The starting design is a 90-residue helical minibinder set against a DNA-binding protein, or possibly one domain of it.

Target sequence: MARDHIRWAHGSLREAGEALRRKDYPRTVRRAQECVELSVKAVLRALGVEYPKEHDVSDVLRDLHIDLPSWFEDALPRIADIMAKITPQRGPAMYGIEGQLKPAGVIFSREDALRAFVDAEFVYGQCSKFLEDWFR

Starting binder: GLSAAEREQKEQTIENVEIFLEVFFDEDEELAENIEEAIDKLRRAKTKKEVKEAVEEFLNKIKNKELREELASSDSFAELIEQLKEFYPD

This is the structural model for those sequences.
Amino acid sequence: MARDHIRWAHGSLREAGEALRRKDYPRTVRRAQECVELSVKAVLRALGVEYPKEHDVSDVLRDLHIDLPSWFEDALPRIADIMAKITPQRGPAMYGIEGQLKPAGVIFSREDALRAFVDAEFVYGQCSKFLEDWFR
Amino acid sequence: GLSAAEREQKEQTIENVEIFLEVFFDEDEELAENIEEAIDKLRRAKTKKEVKEAVEEFLNKIKNKELREELASSDSFAELIEQLKEFYPD
Repeated sequence: MARDHIRWAHGSLREAGEALRRKDYPRTVRRAQECVELSVKAVLRALGVEYPKEHDVSDVLRDLHIDLPSWFEDALPRIADIMAKITPQRGPAMYGIEGQLKPAGVIFSREDALRAFVDAEFVYGQCSKFLEDWFR
Repeated sequence: GLSAAEREQKEQTIENVEIFLEVFFDEDEELAENIEEAIDKLRRAKTKKEVKEAVEEFLNKIKNKELREELASSDSFAELIEQLKEFYPD
């Protein structure tokens, strides 16, 4: 389960990069959000930590009471902040802003997509490294 | 040295730096060669200092002051470079 999630997270990150090259900024943000969500959930599954059926489980990360490597423990606040920030963008990235009839392409700039991409890269990198050490 | 998995992740991060720069400068053909040169230097770098030097050399080749300052002050770019530096010794 955890290895499947982190493998899919890697795929989402690569798809985010491909979308970014095409200047498809809404898709970049959607794939980046998927990468972050799958990466975090892969870690929680590996640790045996239960979490609600929600896209944003950053509160679970903040409340972890498990002995973790210091480098990963130090990264958790930033991972949680990224997840909390990027998850609300999921709806606008797919459908635009409802009620305002704004399409997703109008809402997201190049800078928004670059930020989401780099945030997803960080989260995936930290989670993947942790999981490699965990399953060694 | 880096494990096989770590070498793969390093290469992926370098590719992501290339994507970032290509997207940032898409319409500037003068910089396309400079981007390739910077990526080659990152692949050959042996230390965090050499990574920093490769990035600074690239920034110095950007003649448009506004674009140079935009990239140099970009938090997302700086964070991506810091992620890359984790694969290099001091």

The binder's first helix runs along the target's helices, with Ala5 against the target's Glu132 and Ile19, Phe20 and Val23 covering a hydrophobic patch of target residues Leu20, Leu114, Phe117 and Val118. Its fifth helix lies alongside, reaching the target's Arg78, Arg115 and Phe122.

All structures and binding changes here come from a prediction model and its interface score, not from experiments. Each candidate modifies the baseline, the best design so far. Substituted residues belong to the binder, and the partners they touch belong to the target.

What comes of changing phenylalanine 24 to isoleucine, aspartate 26 to serine, serine 76 to glutamine and glutamate 79 to aspartate? Phe24 makes a backbone hydrogen bond to Arg110, Asp26 pairs with Lys23, Ser76 touches Arg115 and Val118, and Glu79 bridges Arg78 and Arg115. The candidate is superior by the score and becomes the baseline. Ile24 rests on Leu114, Ser26 hydrogen-bonds to Lys23, Gln76 bonds to Glu111's backbone, and Asp79 keeps both salt bridges. Fuller coverage of the hydrophobic patch may help, though no substitution is isolated.

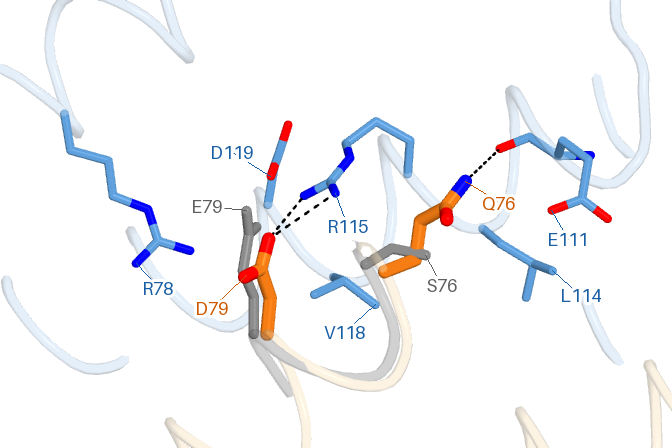
Glutamate 79 to aspartate and serine 76 to glutamine, with old side chains gray, new ones orange, and target residues including Arg78, Glu111 and Arg115 blue. Throughout, dashed lines are the polar contacts of just the one model drawn; the discussion ignores those that don't recur across predictions.

How about glutamate 66 to glycine, leucine 71 to proline and glutamine 76 to alanine? Only Gln76 has steady partners, Glu111 and Arg115. These changes are predicted to diminish binding greatly. The binder sits differently, with Ala76 against Trp8. Glycine and proline both tend to destabilize helices, so a disturbed fourth helix is a plausible cause.

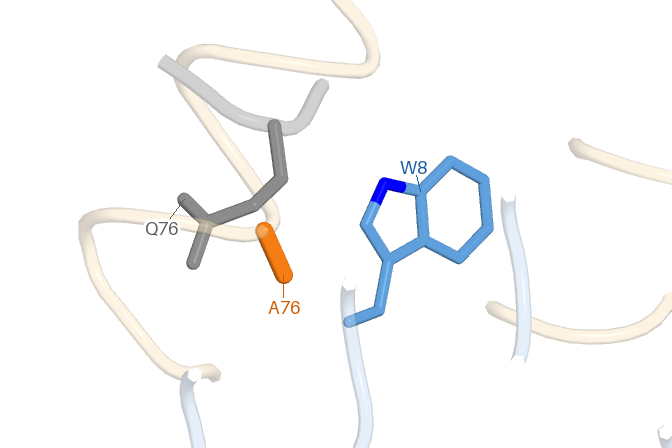
Glutamine 76 to alanine near target Trp8, with the old binder overlaid on the new pose.

What if we change alanine 5 to methionine, glutamine 9 to asparagine, phenylalanine 20 to tyrosine and glutamate 70 to glycine? Ala5 meets Glu132, Gln9 grazes Gly125, Phe20 covers Leu114 and Val118, and Glu70 pairs with Arg110. The result is inferior by the score. Met5 and Tyr20 keep the old partners and Asn9 hydrogen-bonds to Tyr124 and Ser128, but the Arg110 salt bridge disappears. That loss, or a hydroxyl on the hydrophobic patch, may outweigh the new bonds.

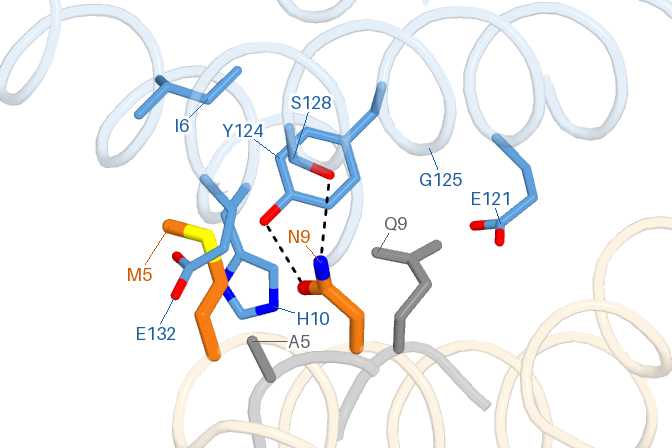
Glutamine 9 to asparagine and alanine 5 to methionine, with target Tyr124, Ser128 and Glu132.

How does the design respond to alanine 5 to valine, phenylalanine 20 to leucine, isoleucine 24 to leucine and aspartate 79 to glutamate? Ala5 touches Glu132, Phe20 and Ile24 share Leu114, and Asp79 holds Arg78 and Arg115. By the score, this candidate is far inferior. Val5 and Glu79 retain their partners, but position 20 loses Val118 and position 24 only skims Leu114. The patch seems to select for shape as well as hydrophobicity.

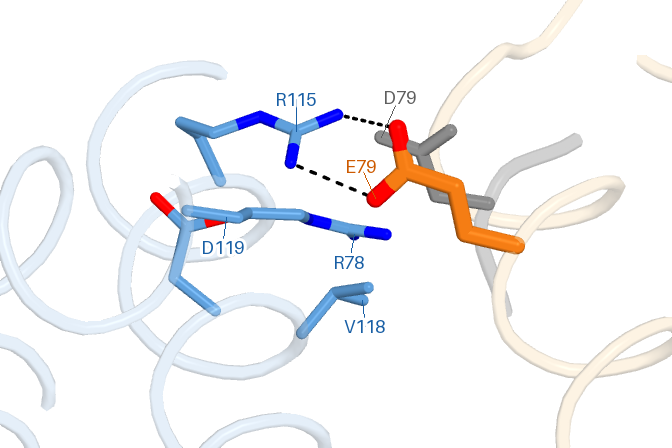
Aspartate 79 to glutamate among target Arg78, Arg115 and Asp119.

What follows from serine 3 to threonine, alanine 5 to leucine, glutamine 9 to leucine and aspartate 75 to glutamate? Ala5 lies against Glu132, while Ser3, Gln9 and Asp75 merely brush Glu132, Gly125 and Arg115, respectively. Binding is predicted to diminish sharply. The model cannot place the binder reliably, leaving no contacts to explain why.

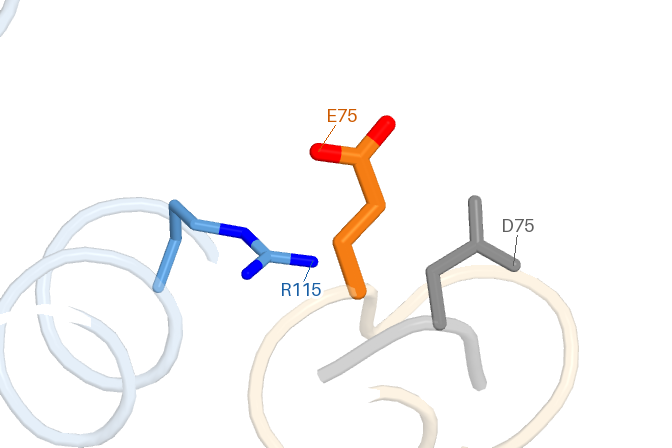
Aspartate 75 to glutamate beside target Arg115, overlaid on the baseline pose.

And serine 3 to threonine, valine 23 to alanine and glutamate 82 to asparagine? Ser3 grazes Glu132, Val23 sits against Leu20 and Arg110, and Glu82 has no regular partner. This combination is inferior by the score. Ala23 keeps Leu20 and makes a backbone hydrogen bond to Arg110, while Thr3 and Asn82 hold no steady contact. These small shifts offer no clear explanation.

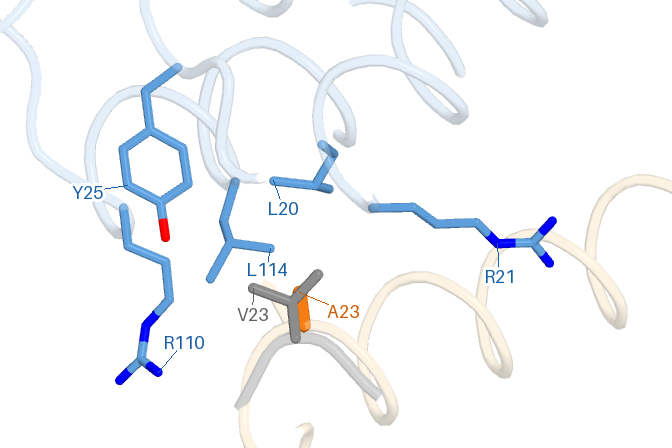
Valine 23 to alanine, with target Leu20, Arg110 and Leu114.

What is the effect of glutamate 6 to proline, glutamate 8 to asparagine, phenylalanine 20 to asparagine and isoleucine 24 to arginine? The glutamates lightly touch Lys129 and His10, while Phe20 and Ile24 cover Leu114, with Phe20 also reaching Val118. The candidate is far inferior by the score, and its placement is uncertain. Polar side chains probably suit the hydrophobic patch poorly, and proline may distort the first helix.

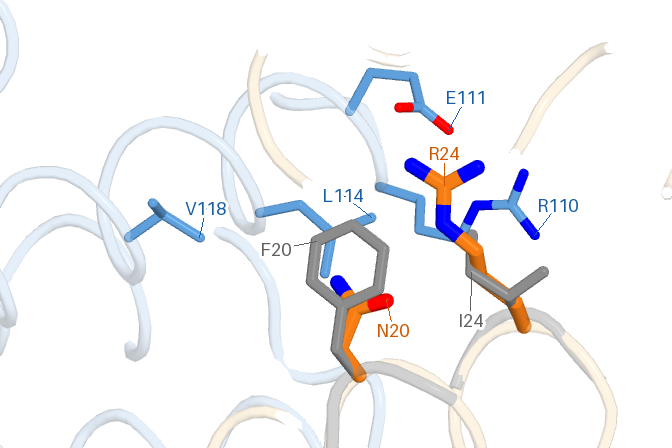
Isoleucine 24 to arginine and phenylalanine 20 to asparagine, overlaid on the baseline pose near target Arg110, Leu114 and Val118.

Where do glutamate 8 to alanine, isoleucine 24 to tyrosine and leucine 80 to alanine lead? Glu8 brushes His10, Ile24 contacts Leu114, and Leu80 leans on Val118. The set is predicted to diminish binding severely, and no dependable pose emerges. Tyrosine may be awkward in isoleucine's place, and alanine is probably too short to cover Val118.

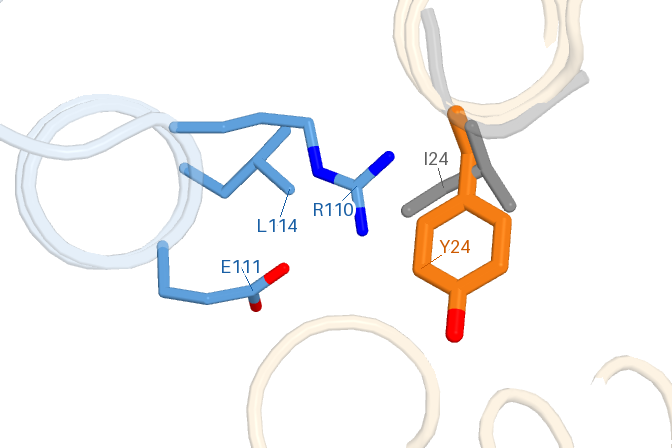
Isoleucine 24 to tyrosine, overlaid on the baseline pose beside target Arg110, Glu111 and Leu114.

What about glutamate 6 to lysine, valine 23 to glutamine, serine 26 to lysine and glutamine 76 to glutamate? Glu6 skims Lys129, Val23 meets Leu20 and Arg110, Ser26 bonds to Lys23, and Gln76 touches Glu111 and Arg115. The score rates this far inferior, even though Lys6 pairs with Asp133 and Glu76 with Arg115. Lys26 loses the hydrogen bond and brings positive charge near Arg21 and Lys23, while Gln23 puts an amide against two target leucines. Either could cost more than the salt bridges return.

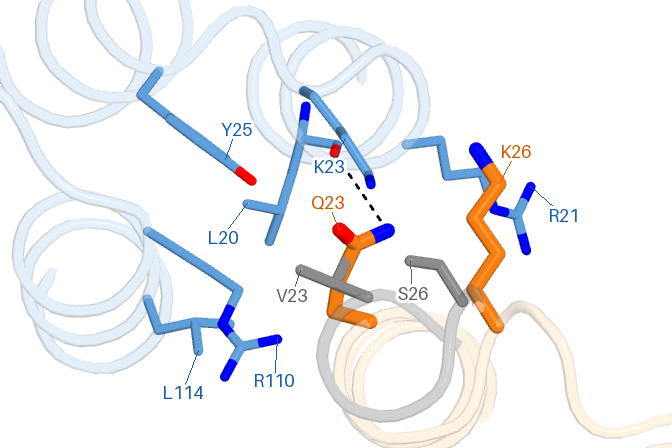
Valine 23 to glutamine and serine 26 to lysine, with target Leu20, Arg21, Lys23 and Leu114.

What happens with alanine 5 to isoleucine, glutamate 6 to lysine, asparagine 16 to aspartate and phenylalanine 20 to alanine? Ala5 touches Glu132, Glu6 grazes Lys129, Asn16 lies on Phe117 and hydrogen-bonds to Glu121, and Phe20 spans Leu114 and Val118. Predicted binding diminishes greatly, with no trustworthy placement. Aspartate would likely repel Glu121, and removing the ring would leave part of the patch uncovered.

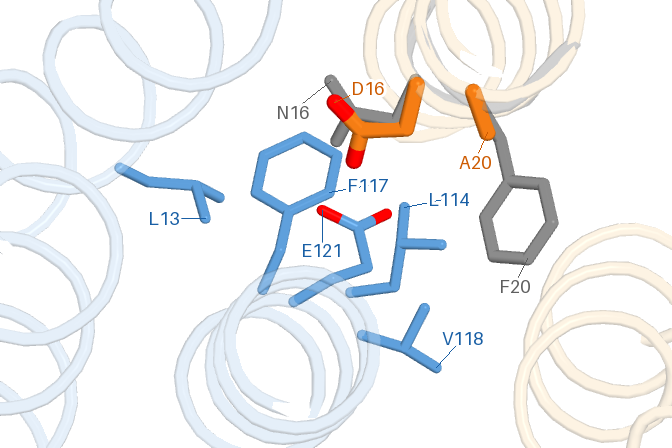
Asparagine 16 to aspartate and phenylalanine 20 to alanine, overlaid on the baseline pose near target Leu114, Phe117, Val118 and Glu121.

How do valine 23 to alanine, isoleucine 39 to valine and glutamine 83 to isoleucine fare? Val23 contacts Leu20 and Arg110, Ile39 has no steady partner, and Gln83 rests on Phe122 and bonds to its backbone. The trio is predicted to boost binding and is carried forward. Ile83 lies against Glu121 and Phe122, Ala23 keeps Leu20 and makes a backbone bond to Arg110, and Val39 stays out of the interface. A hydrophobic neighbor may suit Phe122's ring. Ala23 also appeared in an inferior candidate, so its contribution is unclear.

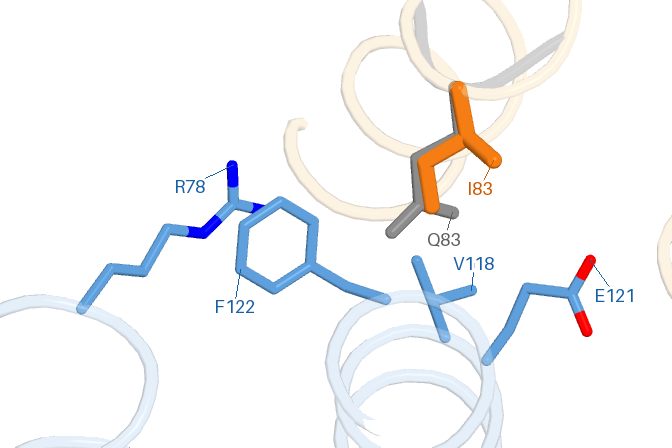
Glutamine 83 to isoleucine beside target Glu121 and Phe122.

What results from alanine 5 to serine, glutamine 12 to methionine, glutamate 27 to isoleucine and aspartate 79 to glutamate? In this baseline, Ala5 meets Glu132, Gln12 hydrogen-bonds to His10 and Glu121, Glu27 pairs with Lys23, and Asp79 bridges Arg78 and Arg115. The candidate is far inferior by the score. Ser5 bonds to Glu132, Met12 settles against Leu13, Glu121 and Tyr124, and Glu79 keeps both bridges. Likely costs are the loss of Gln12's hydrogen bonds, of the polar links to the target's Lys23, and of the binder's Ile24 contact with Leu114.

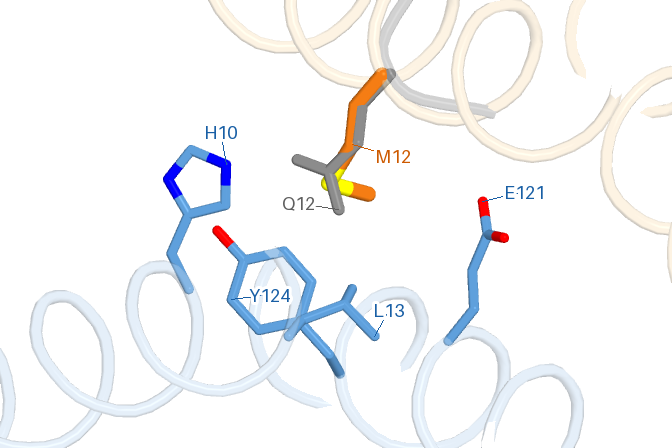
Glutamine 12 to methionine among target His10, Leu13, Glu121 and Tyr124.

What if the substitutions are alanine 5 to leucine, isoleucine 24 to alanine and glutamate 70 to leucine? The old residues engage Glu132, Leu114 and Arg110, respectively. This is predicted to diminish binding. Leu5 stays on Glu132, Ala24 trades Leu114 for a backbone bond to Arg110, and Leu70 finds no steady partner. The lost packing and salt bridge are both reasonable suspects.

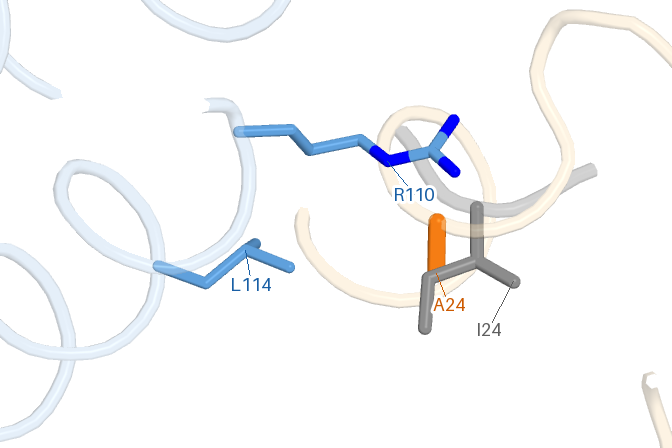
Isoleucine 24 to alanine, with target Arg110 and Leu114.

How about glutamine 12 to threonine, alanine 23 to valine, isoleucine 24 to glutamate and asparagine 34 to aspartate? Gln12 bonds to His10 and Glu121, Ala23 meets Leu20 and Arg110, Ile24 covers Leu114, and Asn34 lacks a steady partner. By the score, the result is far inferior. Val23 keeps both neighbors and Glu24 swaps Leu114 for a salt bridge to Arg110, while the shorter Thr12 loses its hydrogen bonds. The new charge pair apparently cannot replace what is lost.

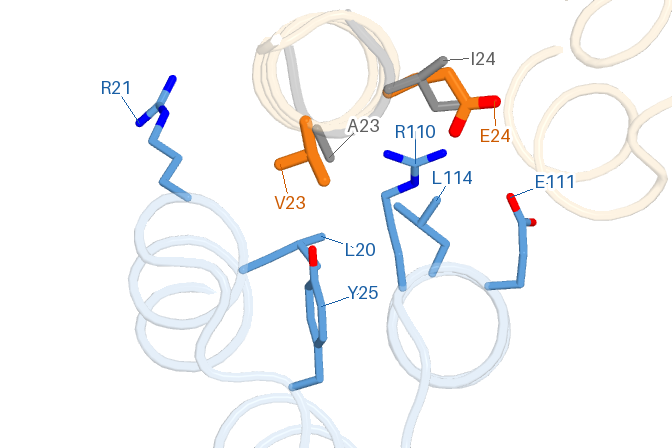
Alanine 23 to valine and isoleucine 24 to glutamate, with target Leu20, Arg110 and Leu114.

What do glutamine 9 to methionine, glutamate 18 to arginine and aspartate 79 to serine do? Gln9 hydrogen-bonds to Ser128, Glu18 brushes Arg21, and Asp79 holds Arg78 and Arg115. The changes are predicted to diminish binding sharply. The binder adopts another pose, with Met9 on Glu111, Leu114 and Arg115. Losing Asp79's salt bridges may release the fifth helix, and Arg18 could be repelled by Arg21 in the original arrangement.

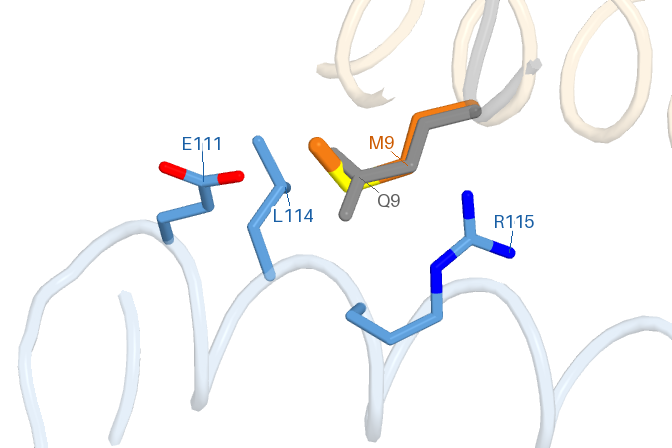
Glutamine 9 to methionine near target Glu111, Leu114 and Arg115, with the old binder overlaid on the new pose.

Where do asparagine 16 to tyrosine, glutamine 76 to tyrosine, leucine 80 to tryptophan and isoleucine 83 to tryptophan take the design? Asn16 contacts Phe117 and Glu121, Gln76 meets Leu114 and Arg115, Leu80 covers Val118, and Ile83 touches Glu121 and Phe122. The score rates this candidate far inferior, and its position is unresolved. Four bulky aromatics probably crowd helices that already fit closely.

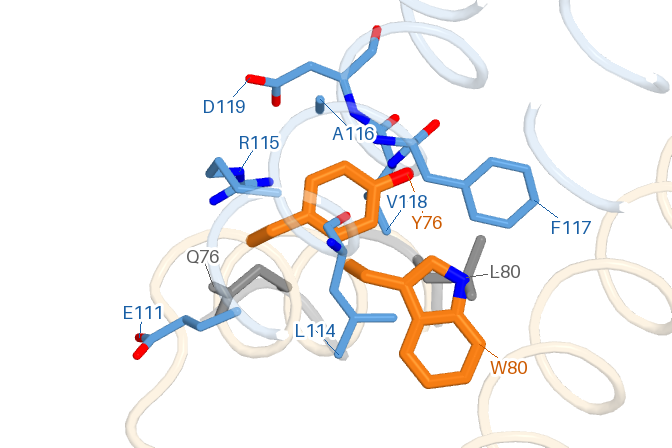
Glutamine 76 to tyrosine and leucine 80 to tryptophan, overlaid on the baseline pose near target Leu114, Arg115 and Val118.

What comes of alanine 5 to leucine, glutamine 9 to leucine, glutamine 76 to alanine and glutamate 82 to asparagine? Ala5 touches Glu132, Gln9 bonds to Ser128, Gln76 rests on Leu114 and Arg115, and Glu82 has no regular partner. The candidate is superior by the score and becomes the baseline. Leu5 reaches Ser128, Lys129 and Glu132, Leu9 lies across Tyr124, Gly125 and Lys129, and Ala76 keeps Arg115. The leucines plausibly fill space around the target's small glycine and serine. Yet each of these four substitutions also appeared in an inferior candidate, so the combination matters.

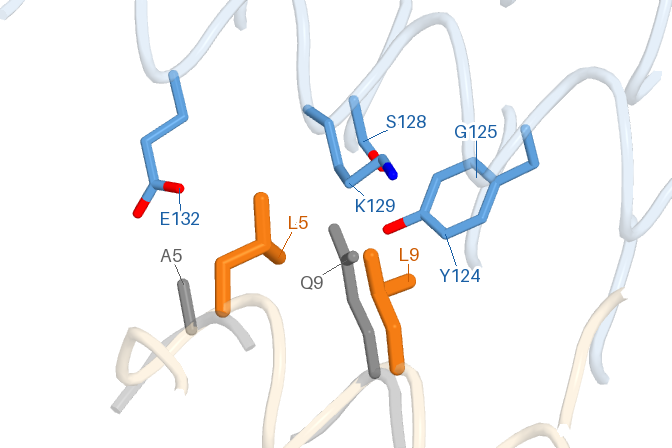
Glutamine 9 to leucine and alanine 5 to leucine, with target Tyr124, Gly125, Ser128, Lys129 and Glu132.

That candidate is the best overall, and far superior to the starting design by the score.

Final binder: GLSALERELKEQTIENVEIFLEAIFSEDEELAENIEEAVDKLRRAKTKKEVKEAVEEFLNKIKNKELREELASSDAFADLINILKEFYPD

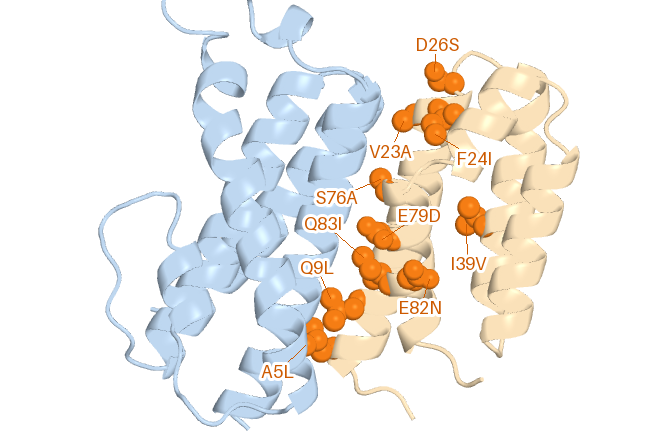
The whole final complex, with the target pale blue, the binder pale orange, and side chains that differ from the start as orange spheres.

For this target, the predictions favor a closely fitted hydrophobic center. The binder's Ile19, Phe20, Ile24 and Leu80, with a small nonpolar residue at 23, cover the target's Leu20, Leu114, Phe117 and Val118. Aliphatic side chains extend that surface, with leucines at binder positions 5 and 9 along the target's Tyr124 to Glu132, and isoleucine at 83 on its Phe122. Alanine is enough at binder position 76.

Around this center, they favor matched polar groups. The binder's Gln12 hydrogen-bonds to the target's His10, Thr13 and Asn16 to its Glu121, and Ser26 to its Lys23. Binder acids meet target arginines: Glu15 and Glu22 at Arg21, Glu70 at Arg110, and Asp79 at Arg78 and Arg115.

Because substitutions came in groups, the warnings are inferences. The predictions argue against replacing the binder's Phe20 or Ile24, removing its acids at 70 and 79, giving up Gln12's hydrogen bonds, or placing positive charge near the target's Arg21 and Lys23. They also favor keeping proline and glycine out of the binder's helices and avoiding several new large aromatics at the interface.